A binder at this site has to satisfy a mixed surface: a helix that carries both positive and negative charges, next to a strand that offers nonpolar side chains and backbone hydrogen bonding groups. The target is an anti-sigma factor antagonist from Micrococcales, and the binder is a nanobody.

Target sequence: MGRLRPRGVERDHPGRALSWPQGPVHRRKADRPVNLTVTSGSAYAVIALEGRLTAPGVPRLRSAISELVDGGSNRVVIDLAGTEFVDSSGLGALIGGLKSARLAGGDLRIARVTEPVRRVLKLTNLDRVLREYDTVEAAFDER

Starting nanobody: EVQLVESGGGVVQPGGSLRLSCVASRIISSNSSMAWYRQTPGNQRDWLATILPDGYLIYADSVKGRFTVSRDNAKNTVYLQMNSLRPEDTALYYCRDSKRGYWGQGTLVTVSS

Modelled complex:
Amino acid sequence: MGRLRPRGVERDHPGRALSWPQGPVHRRKADRPVNLTVTSGSAYAVIALEGRLTAPGVPRLRSAISELVDGGSNRVVIDLAGTEFVDSSGLGALIGGLKSARLAGGDLRIARVTEPVRRVLKLTNLDRVLREYDTVEAAFDER
Amino acid sequence: EVQLVESGGGVVQPGGSLRLSCVASRIISSNSSMAWYRQTPGNQRDWLATILPDGYLIYADSVKGRFTVSRDNAKNTVYLQMNSLRPEDTALYYCRDSKRGYWGQGTLVTVSS
């Protein structure tokens, strides 16, 4: 099916349920903000992402990074194994987090990057700034 | 301008429960993430949990499953329900308005037999 709509002017005008009343309304899978799981450790913290890293999920990621850094956890690994799509807002959140972690004397690194996301990083030249690692454990392995 | 006041701390036995409250003098939850931290003497503050304006909850792994954050916007209050308390949970507990950077003065929780 080659008839993908352009990213939309109006992603789906939420017809205000004028034609579809009642029942629980579930967001479409593509619209859901990314989910996060945070694991803290003495050497580094891990934020595992599940789903698409796009504008609706950016506040969640920015908040998790900010709270970790403000609490003294300035070495952060973003685990991208569950993320097969990232948009420009998501990239901005990763770069903003990198800057925040570095200003606090640490770093932000990415691990288990999926091929679609790796392709985006290369096309935007952000692979030069966000070094990927094969495993979470390797991200802050001594170098 | 905004004052955050934590309360509900006290002395409790291991395995017990406490509910902390954080009340703001003005609007705290309309557009602000609210967070809970704790601190022991000589250590940095440890982040515990955050509630975002949309209600999304993020917990540190050390307290996930034992602590629960909730918000009552009508009362300008954020709560931390602490269950299955352990001696290592003894600390001064703070709430924070993360968007504006305000801190409360803290409430002491002591878990001791």
């Amino acid at each position: 099916m080659g008839r993908l709509r352009p990213r939309g002017v109006e992603r789906d005008h939420p017809g205000r349920a004028l034609s579809w009343p009642q029942g629980p309304v579930h967001r479409r899978k593509a619209d859901r903000p990314v989910n996060l799981t945070v694991t803290s450790g003495s050497a580094y913290a891990v934020i595992a992402l599940e789903g698409r890293l796009t504008a609706p999920g950016v506040p969640r990621l920015r908040s998790a990074i900010s709270e970790l850094v403000d609490g003294g956890s300035n070495r952060v690994v973003i685990d991208l194994a569950g993320t097969e799509f990232v948009d420009s807002s998501g990239l901005g959140a990763l770069i903003g987090g990198l800057k925040s972690a570095r200003l606090a004397g640490g770093d932000l690194r990415i691990a288990r990057v999926t091929e679609p996301v790796r392709r985006v990083l290369k096309l935007t030249n952000l692979d030069r700034v966000l070094r990927e690692y094969d495993t979470v454990e390797a991200a802050f392995d001594e170098r | 301008e905004v004052q955050l006041v934590e309360s509900g701390g006290g002395v409790v036995q291991p395995g017990g429960s406490l509910r902390l409250s954080c009340v703001a003098s003005r609007i705290i939850s309309s557009n602000s993430s609210m967070a809970w931290y704790r601190q022991t003497p000589g250590n940095q503050r440890d982040w515990l949990a955050t509630i975002l304006p949309d209600g999304y909850l993020i917990y540190a792994d050390s307290v996930k499953g034992r602590f629960t954050v909730s918000r009552d916007n009508a009362k300008n209050t954020v709560y931390l329900q602490m269950n299955s308390l352990r001696p290592e949970d003894t600390a001064l507990y703070y709430c924070r308005d993360s968007k504006r950077g305000y801190w409360g003065q803290g409430t002491l929780v002591t878990v001791s037999s």

Every structure and effect reported here comes from a computer prediction of the interface, and nothing is measured. Residues are numbered sequentially along each chain, without an antibody numbering scheme, and all replacements are in the binder.

## Variant 1

The replacement is Y to D at position 56, in CDR2. The tyrosine hydrogen bonds to target N35 and the L36 backbone, and rests against L36 and R60. Predicted affinity goes up, and this becomes the best design so far.

D56 forms a salt bridge with target R60, while binder D54 loses its own. Binder I58 also takes over from L52 in lying against that arginine. The new charge pair may make up for the lost hydrogen bonds.

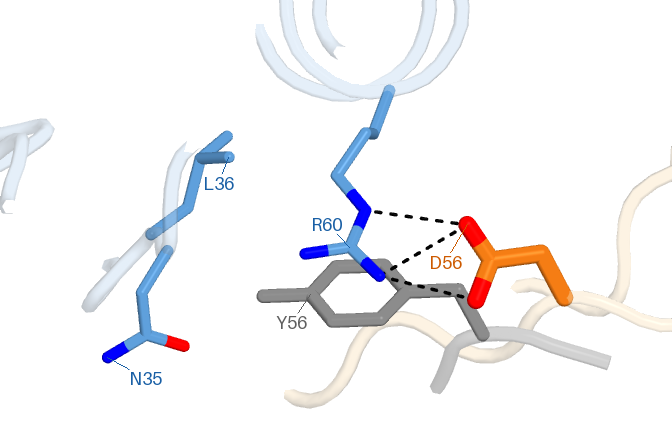
Y to D at position 56, with the old side chain gray, the new one orange, and target N35, L36 and R60 blue. Only one of the repeated predictions is pictured each time, with dashes for its possible hydrogen bonds; the text goes by what most predictions agree on, which may be fewer bonds.

## Variant 2

K to S at position 99 replaces a CDR3 lysine that has no lasting contact with the target. Modelled binding gets better, and the serine is kept. It makes no lasting contact either, so the contacts do not explain the gain.

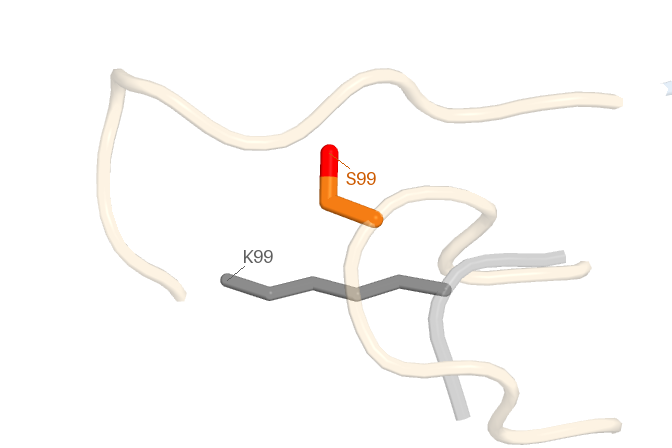
K to S at position 99, with no target residue near enough to draw.

## Variant 3

R to N at position 100 changes the next CDR3 residue, also without a stable target partner. Think of this as neutral for predicted binding. The asparagine finds no partner, consistent with the lack of effect, and variant 2 remains the best design so far.

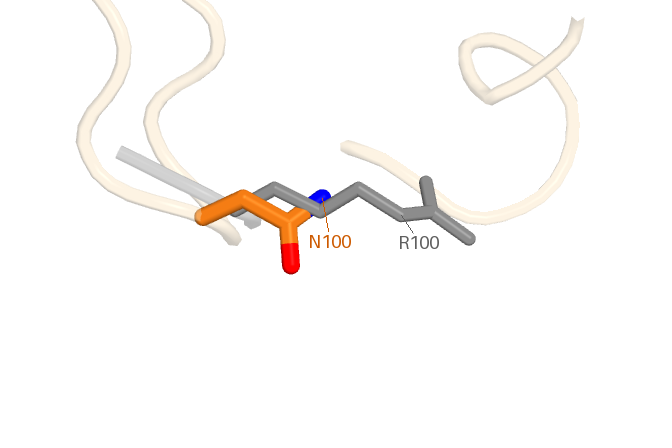
R to N at position 100, with no target residue within drawing range.

## Variant 4

Three replacements come together: L to P at position 52, I to V at position 58 and S to H at position 98. In CDR2, L52 touches target P59 and S63, and I58 touches target R60. In CDR3, S98 hydrogen bonds to target E67.

The combination greatly weakens predicted binding and is dropped. No reliable complex emerges, so new contacts cannot be read, and this variant alone cannot apportion the blame.

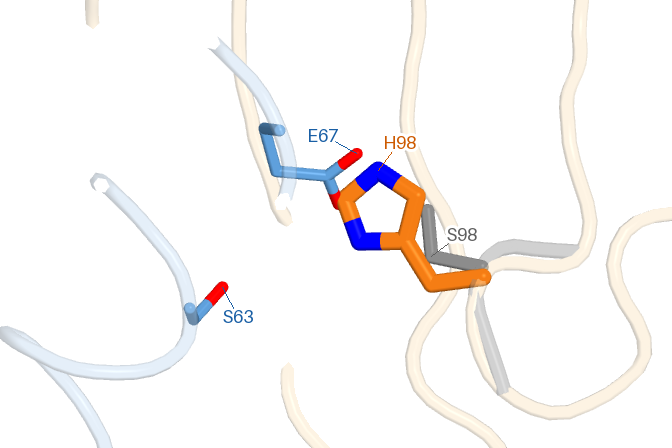
S to H at position 98, overlaid on the earlier pose beside target S63 and E67.

## Variant 5

This variant combines A to G at position 35, L to P at position 52 and I to L at position 58. A35, in CDR1, only grazes target E67, while L52 and I58 cover target P59, R60 and S63. The computed outcome is a steep decline in binding, with no dependable placement of the binder.

The proline, shared with variant 4, may distort CDR2 by restricting its backbone, but it is not tested alone.

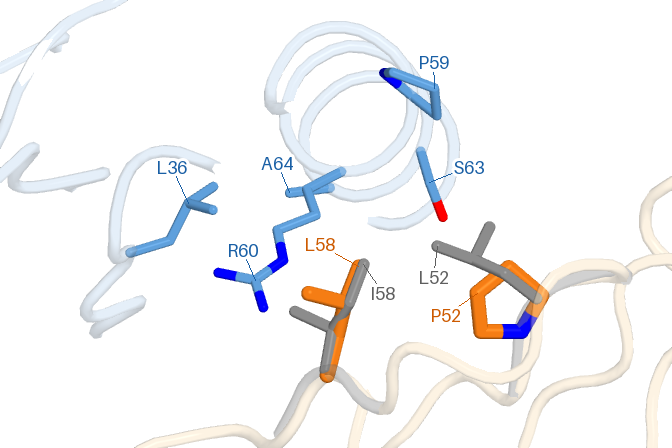
I to L at position 58 and L to P at position 52, on the earlier pose with target L36, P59, R60, S63 and A64.

## Variant 6

A to R at position 35 puts a long, positive side chain where alanine brushes target E67. Predicted affinity falls sharply, and the binding geometry becomes uncertain. Although arginine could in principle pair with the glutamate, there is probably too little room for it.

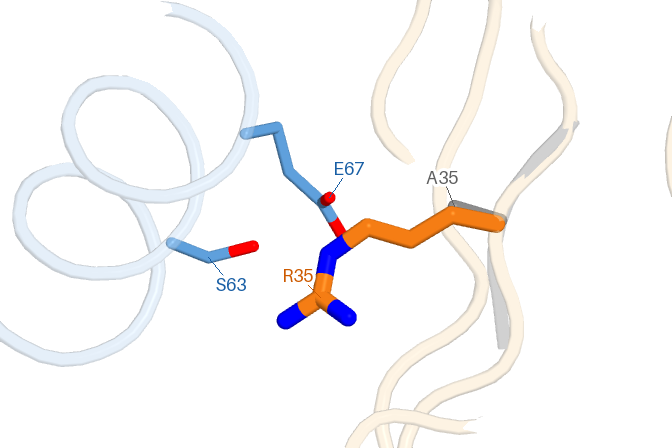
A to R at position 35, on the earlier pose near target S63 and E67.

## Variant 7

R to H at position 96 replaces the CDR3 arginine that forms salt bridges with target E67 and D70. Modelled binding gets much worse, leaving no trustworthy complex to inspect. Histidine is shorter and mostly uncharged at neutral pH, so it probably cannot hold both carboxylates.

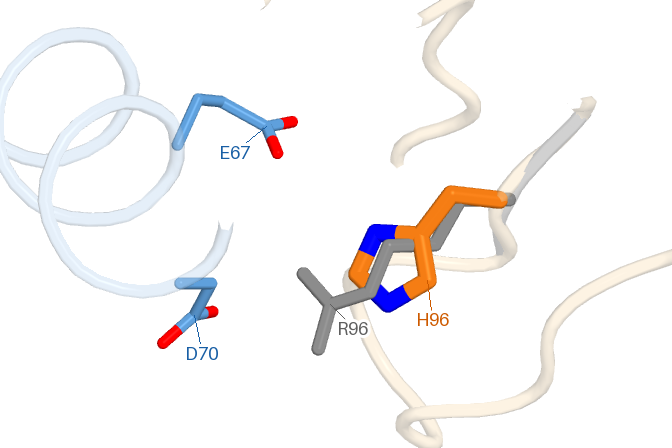
R to H at position 96, on the earlier pose with target E67 and D70.

## Variant 8

Here A to R at position 35 and R to H at position 96 join D to Y at position 56. A35 skims target E67, R96 pairs with target E67 and D70, and D56 pairs with target R60. Think of the set as a major downgrade to predicted binding.

The binder cannot be placed reliably. The first two replacements are each damaging alone, so the result says little about the tyrosine.

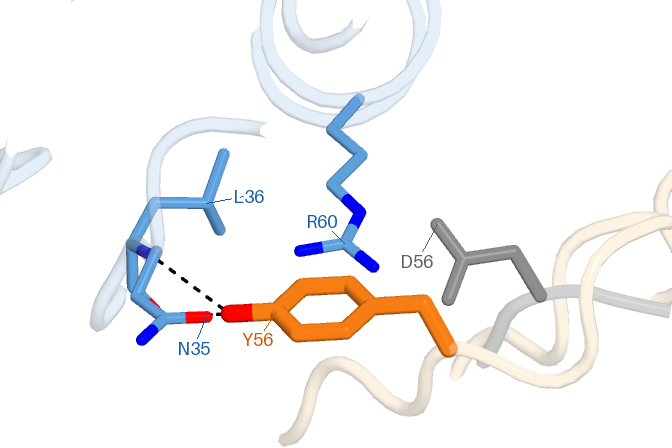
D to Y at position 56, with target N35, L36 and R60.

## Variant 9

I to A at position 58 trims the side chain that leans on target R60. This greatly weakens computed binding, and no convincing arrangement of the partners remains. A methyl group likely offers too little nonpolar surface to fill the space against the helix.

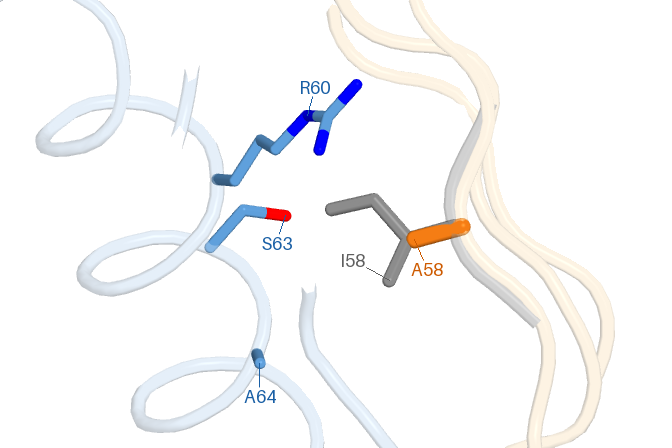
I to A at position 58, on the earlier pose with target R60, S63 and A64.

## Variant 10

A single change is made, S to H at position 98, where serine hydrogen bonds to target E67. The predicted outcome is a large decline in binding, without a well-defined complex. The ring may be too bulky to reproduce the small hydroxyl's bond. This replacement could suffice to explain variant 4, though that does not clear the other two.

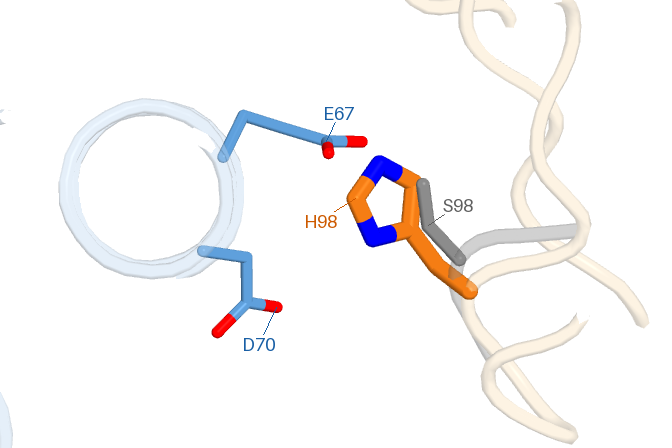
S to H at position 98, on the earlier pose with target E67 and D70.

## Variant 11

Still starting from variant 2, the replacements are S to V at position 29, D to Y at position 56 and R to N at position 100. D56 pairs with target R60, while S29, in CDR1, and R100 have no persistent contacts. Predicted affinity goes up, and all three carry forward in the best design so far.

Y56 regains its hydrogen bonds to target N35 and the L36 backbone, and binder D54 again pairs with target R60. Binder W47 gains contact with target L68, and binder I58 with target L36. V29 and N100 have no stable partners. Since this reverses the favorable replacement of variant 1, the preference at position 56 may depend on its surroundings, and none of the three earns the credit alone.

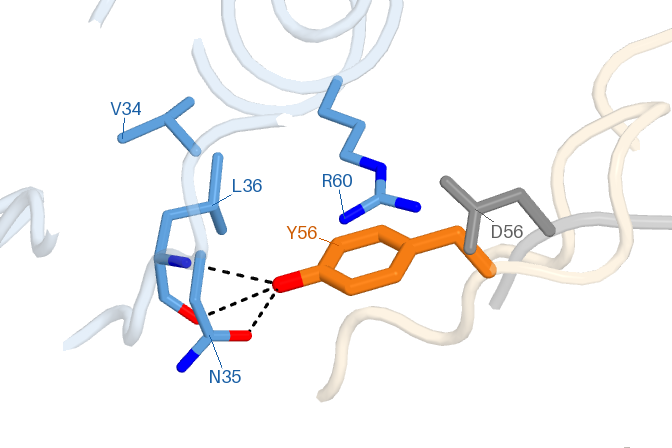
D to Y at position 56, with target V34, N35, L36 and R60.

## Variant 12

CDR2 receives L to Q at position 52, Y to D at position 56 and I to T at position 58. L52 lies against target P59, R60 and S63, Y56 bonds to the target strand, and I58 now touches target L36 and A64. Modelled binding gets far worse, and the binder's position is unresolved.

Aspartate at position 56 is favorable in variant 1, so making two nonpolar contacts polar is a plausible cause, though the effects are not separated.

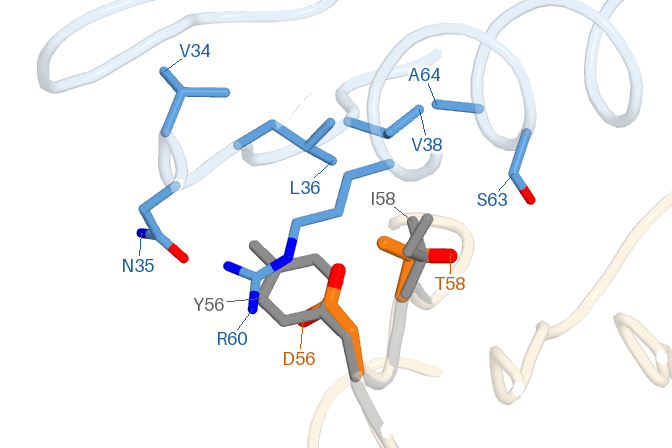
Y to D at position 56 and I to T at position 58, on the earlier pose with target residues including N35, L36, R60 and A64.

## Variant 13

Y to W at position 56 enlarges the ring that touches target R60 and hydrogen bonds to N35 and the L36 backbone. Think of it as a large downgrade to expected binding.

Tryptophan still touches target R60 but makes neither hydrogen bond. The binder gains contacts at target G71 and G72 and loses some at S63, E67 and L68. An aromatic ring alone is apparently insufficient, which suggests that tyrosine's hydroxyl and fit matter.

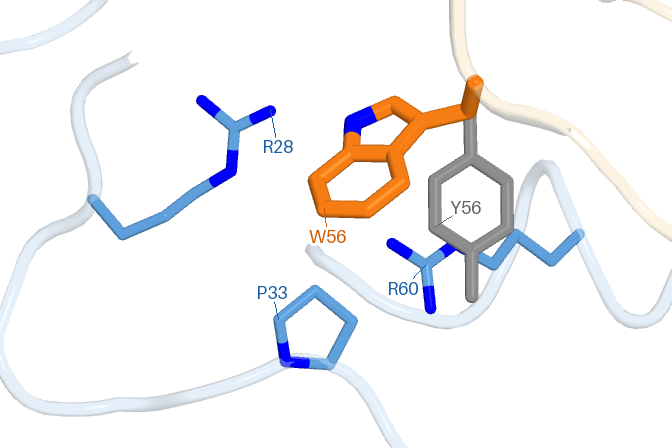
Y to W at position 56, with the earlier binder overlaid on the new pose near target R28, P33 and R60.

## Variant 14

D to P at position 54 replaces the CDR2 aspartate paired with target R60. It severely weakens predicted binding and yields no reliable structure of the pair. Proline removes the charge and constrains the loop, and either could be responsible.

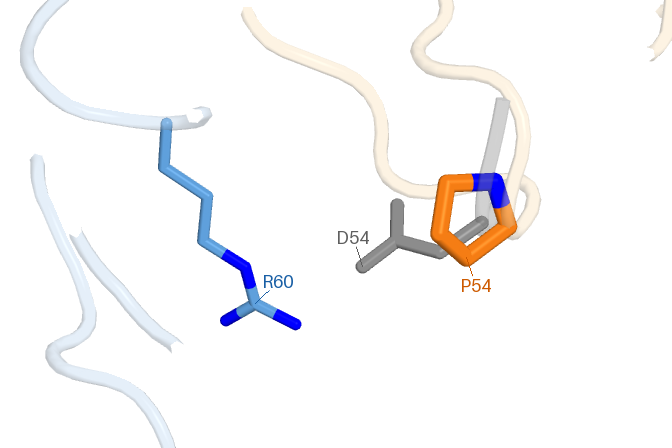
D to P at position 54, on the earlier pose beside target R60.

## Variant 15

The changes are D to E at position 54, I to L at position 58 and S to D at position 98. The old residues contact target R60, target L36 and A64, and target E67, respectively. The computed outcome is a steep decline in binding, with the new contacts unknown.

D98 might repel target E67, but the two conservative replacements also alter reach and shape and cannot be excluded.

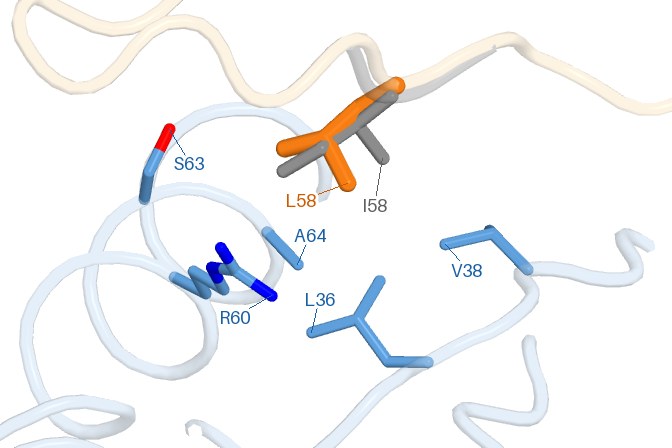
I to L at position 58, on the earlier pose with target L36, V38, R60, S63 and A64.

## Variant 16

R to W at position 96 puts an aromatic side chain where arginine bridges target E67 and D70. Predicted affinity drops a long way, and no credible pose is found. As with histidine, the likely cause is the loss of a long, positive side chain between two acids.

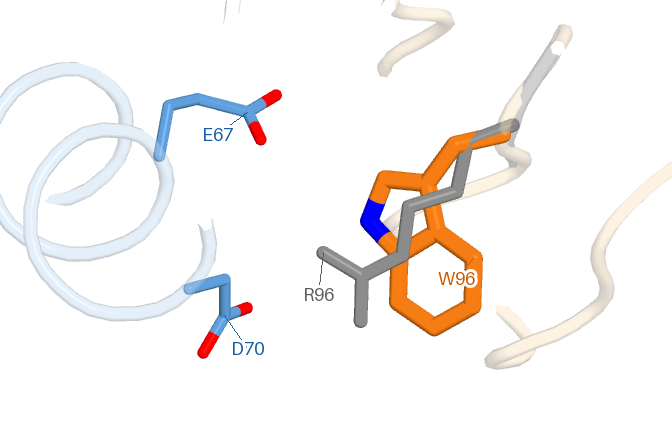
R to W at position 96, on the earlier pose with target E67 and D70.

## Variant 17

S to K at position 98 exchanges the hydroxyl bonded to target E67 for a positive charge. Modelled binding gets much worse.

Lysine does form salt bridges with target E67 and D70 and a hydrogen bond with S66. However, binder W47, T50 and I58 lose their packing against target L68, E67 and A64, respectively. Accommodating the longer side chain seems to cost more across the interface than the new bonds return.

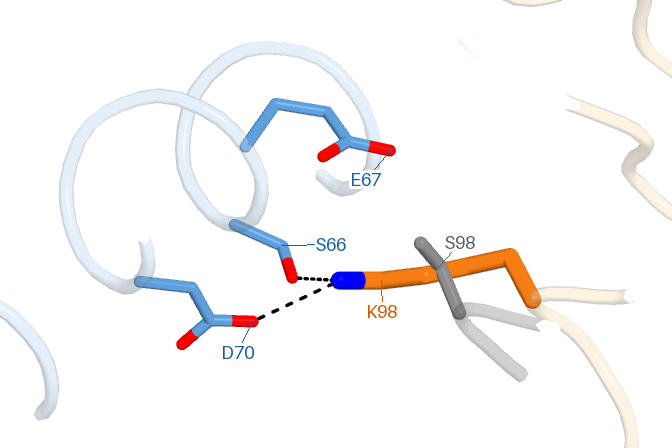
S to K at position 98, with target S66, E67 and D70.

## Variant 18

Y to N at position 56 puts a small amide in place of the ring that bonds to the target strand and rests on target R60. Think of this as a heavy downgrade to predicted binding.

The binder shifts, N56 keeps only the contact with target R60, and binder D54 loses its salt bridge. Asparagine probably lacks both tyrosine's reach to the strand and aspartate's compensating charge.

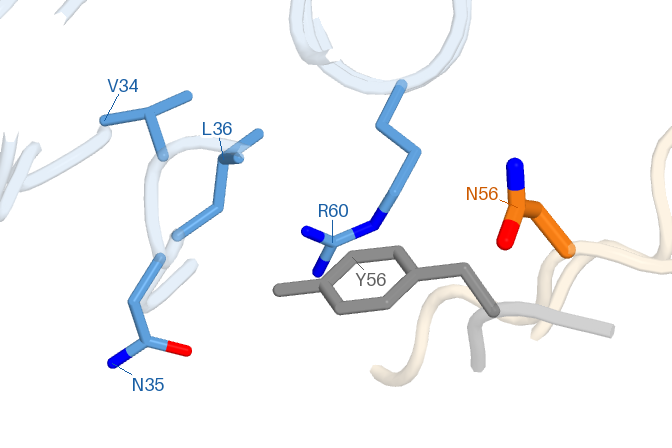
Y to N at position 56, with target V34, N35, L36 and R60.

## The resulting design

The best design overall is variant 11: EVQLVESGGGVVQPGGSLRLSCVASRIIVSNSSMAWYRQTPGNQRDWLATILPDGYLIYADSVKGRFTVSRDNAKNTVYLQMNSLRPEDTALYYCRDSSNGYWGQGTLVTVSS

Its complex is modelled with confidence, and its predicted binding is far better than that of the start. It differs by S to V at position 29, K to S at position 99 and R to N at position 100. None of these steadily touches the target, so any benefit is presumably indirect.

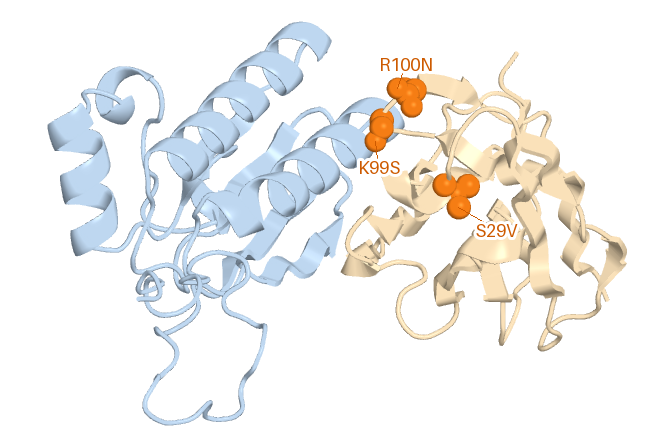
The whole final complex, with the target pale blue, the binder pale orange and the side chains that differ from the start as orange spheres.

## What the target wants

The predictions favor a binder that matches both charged parts of the helix. Arginine at position 96 pairs with target E67 and D70, and a CDR2 aspartate, at position 54 in the final design, pairs with target R60. Small, polar S98 joins binder Y37 and T50 in hydrogen bonding to target E67. Position 56 suits either a tyrosine that reaches the strand or, in some contexts, an aspartate that takes over the salt bridge.

Nonpolar bulk is favored at position 58, and probably at 52, which is only changed in combination. Framework W47 covers target V38, E67 and L68, and framework D61 bonds to the target S40 backbone, though neither is varied.

The predictions argue against arginine at binder position 35, proline at 54, tryptophan or asparagine at 56, alanine at 58, histidine or tryptophan at 96, and histidine or lysine at 98, even where the replacement adds salt bridges.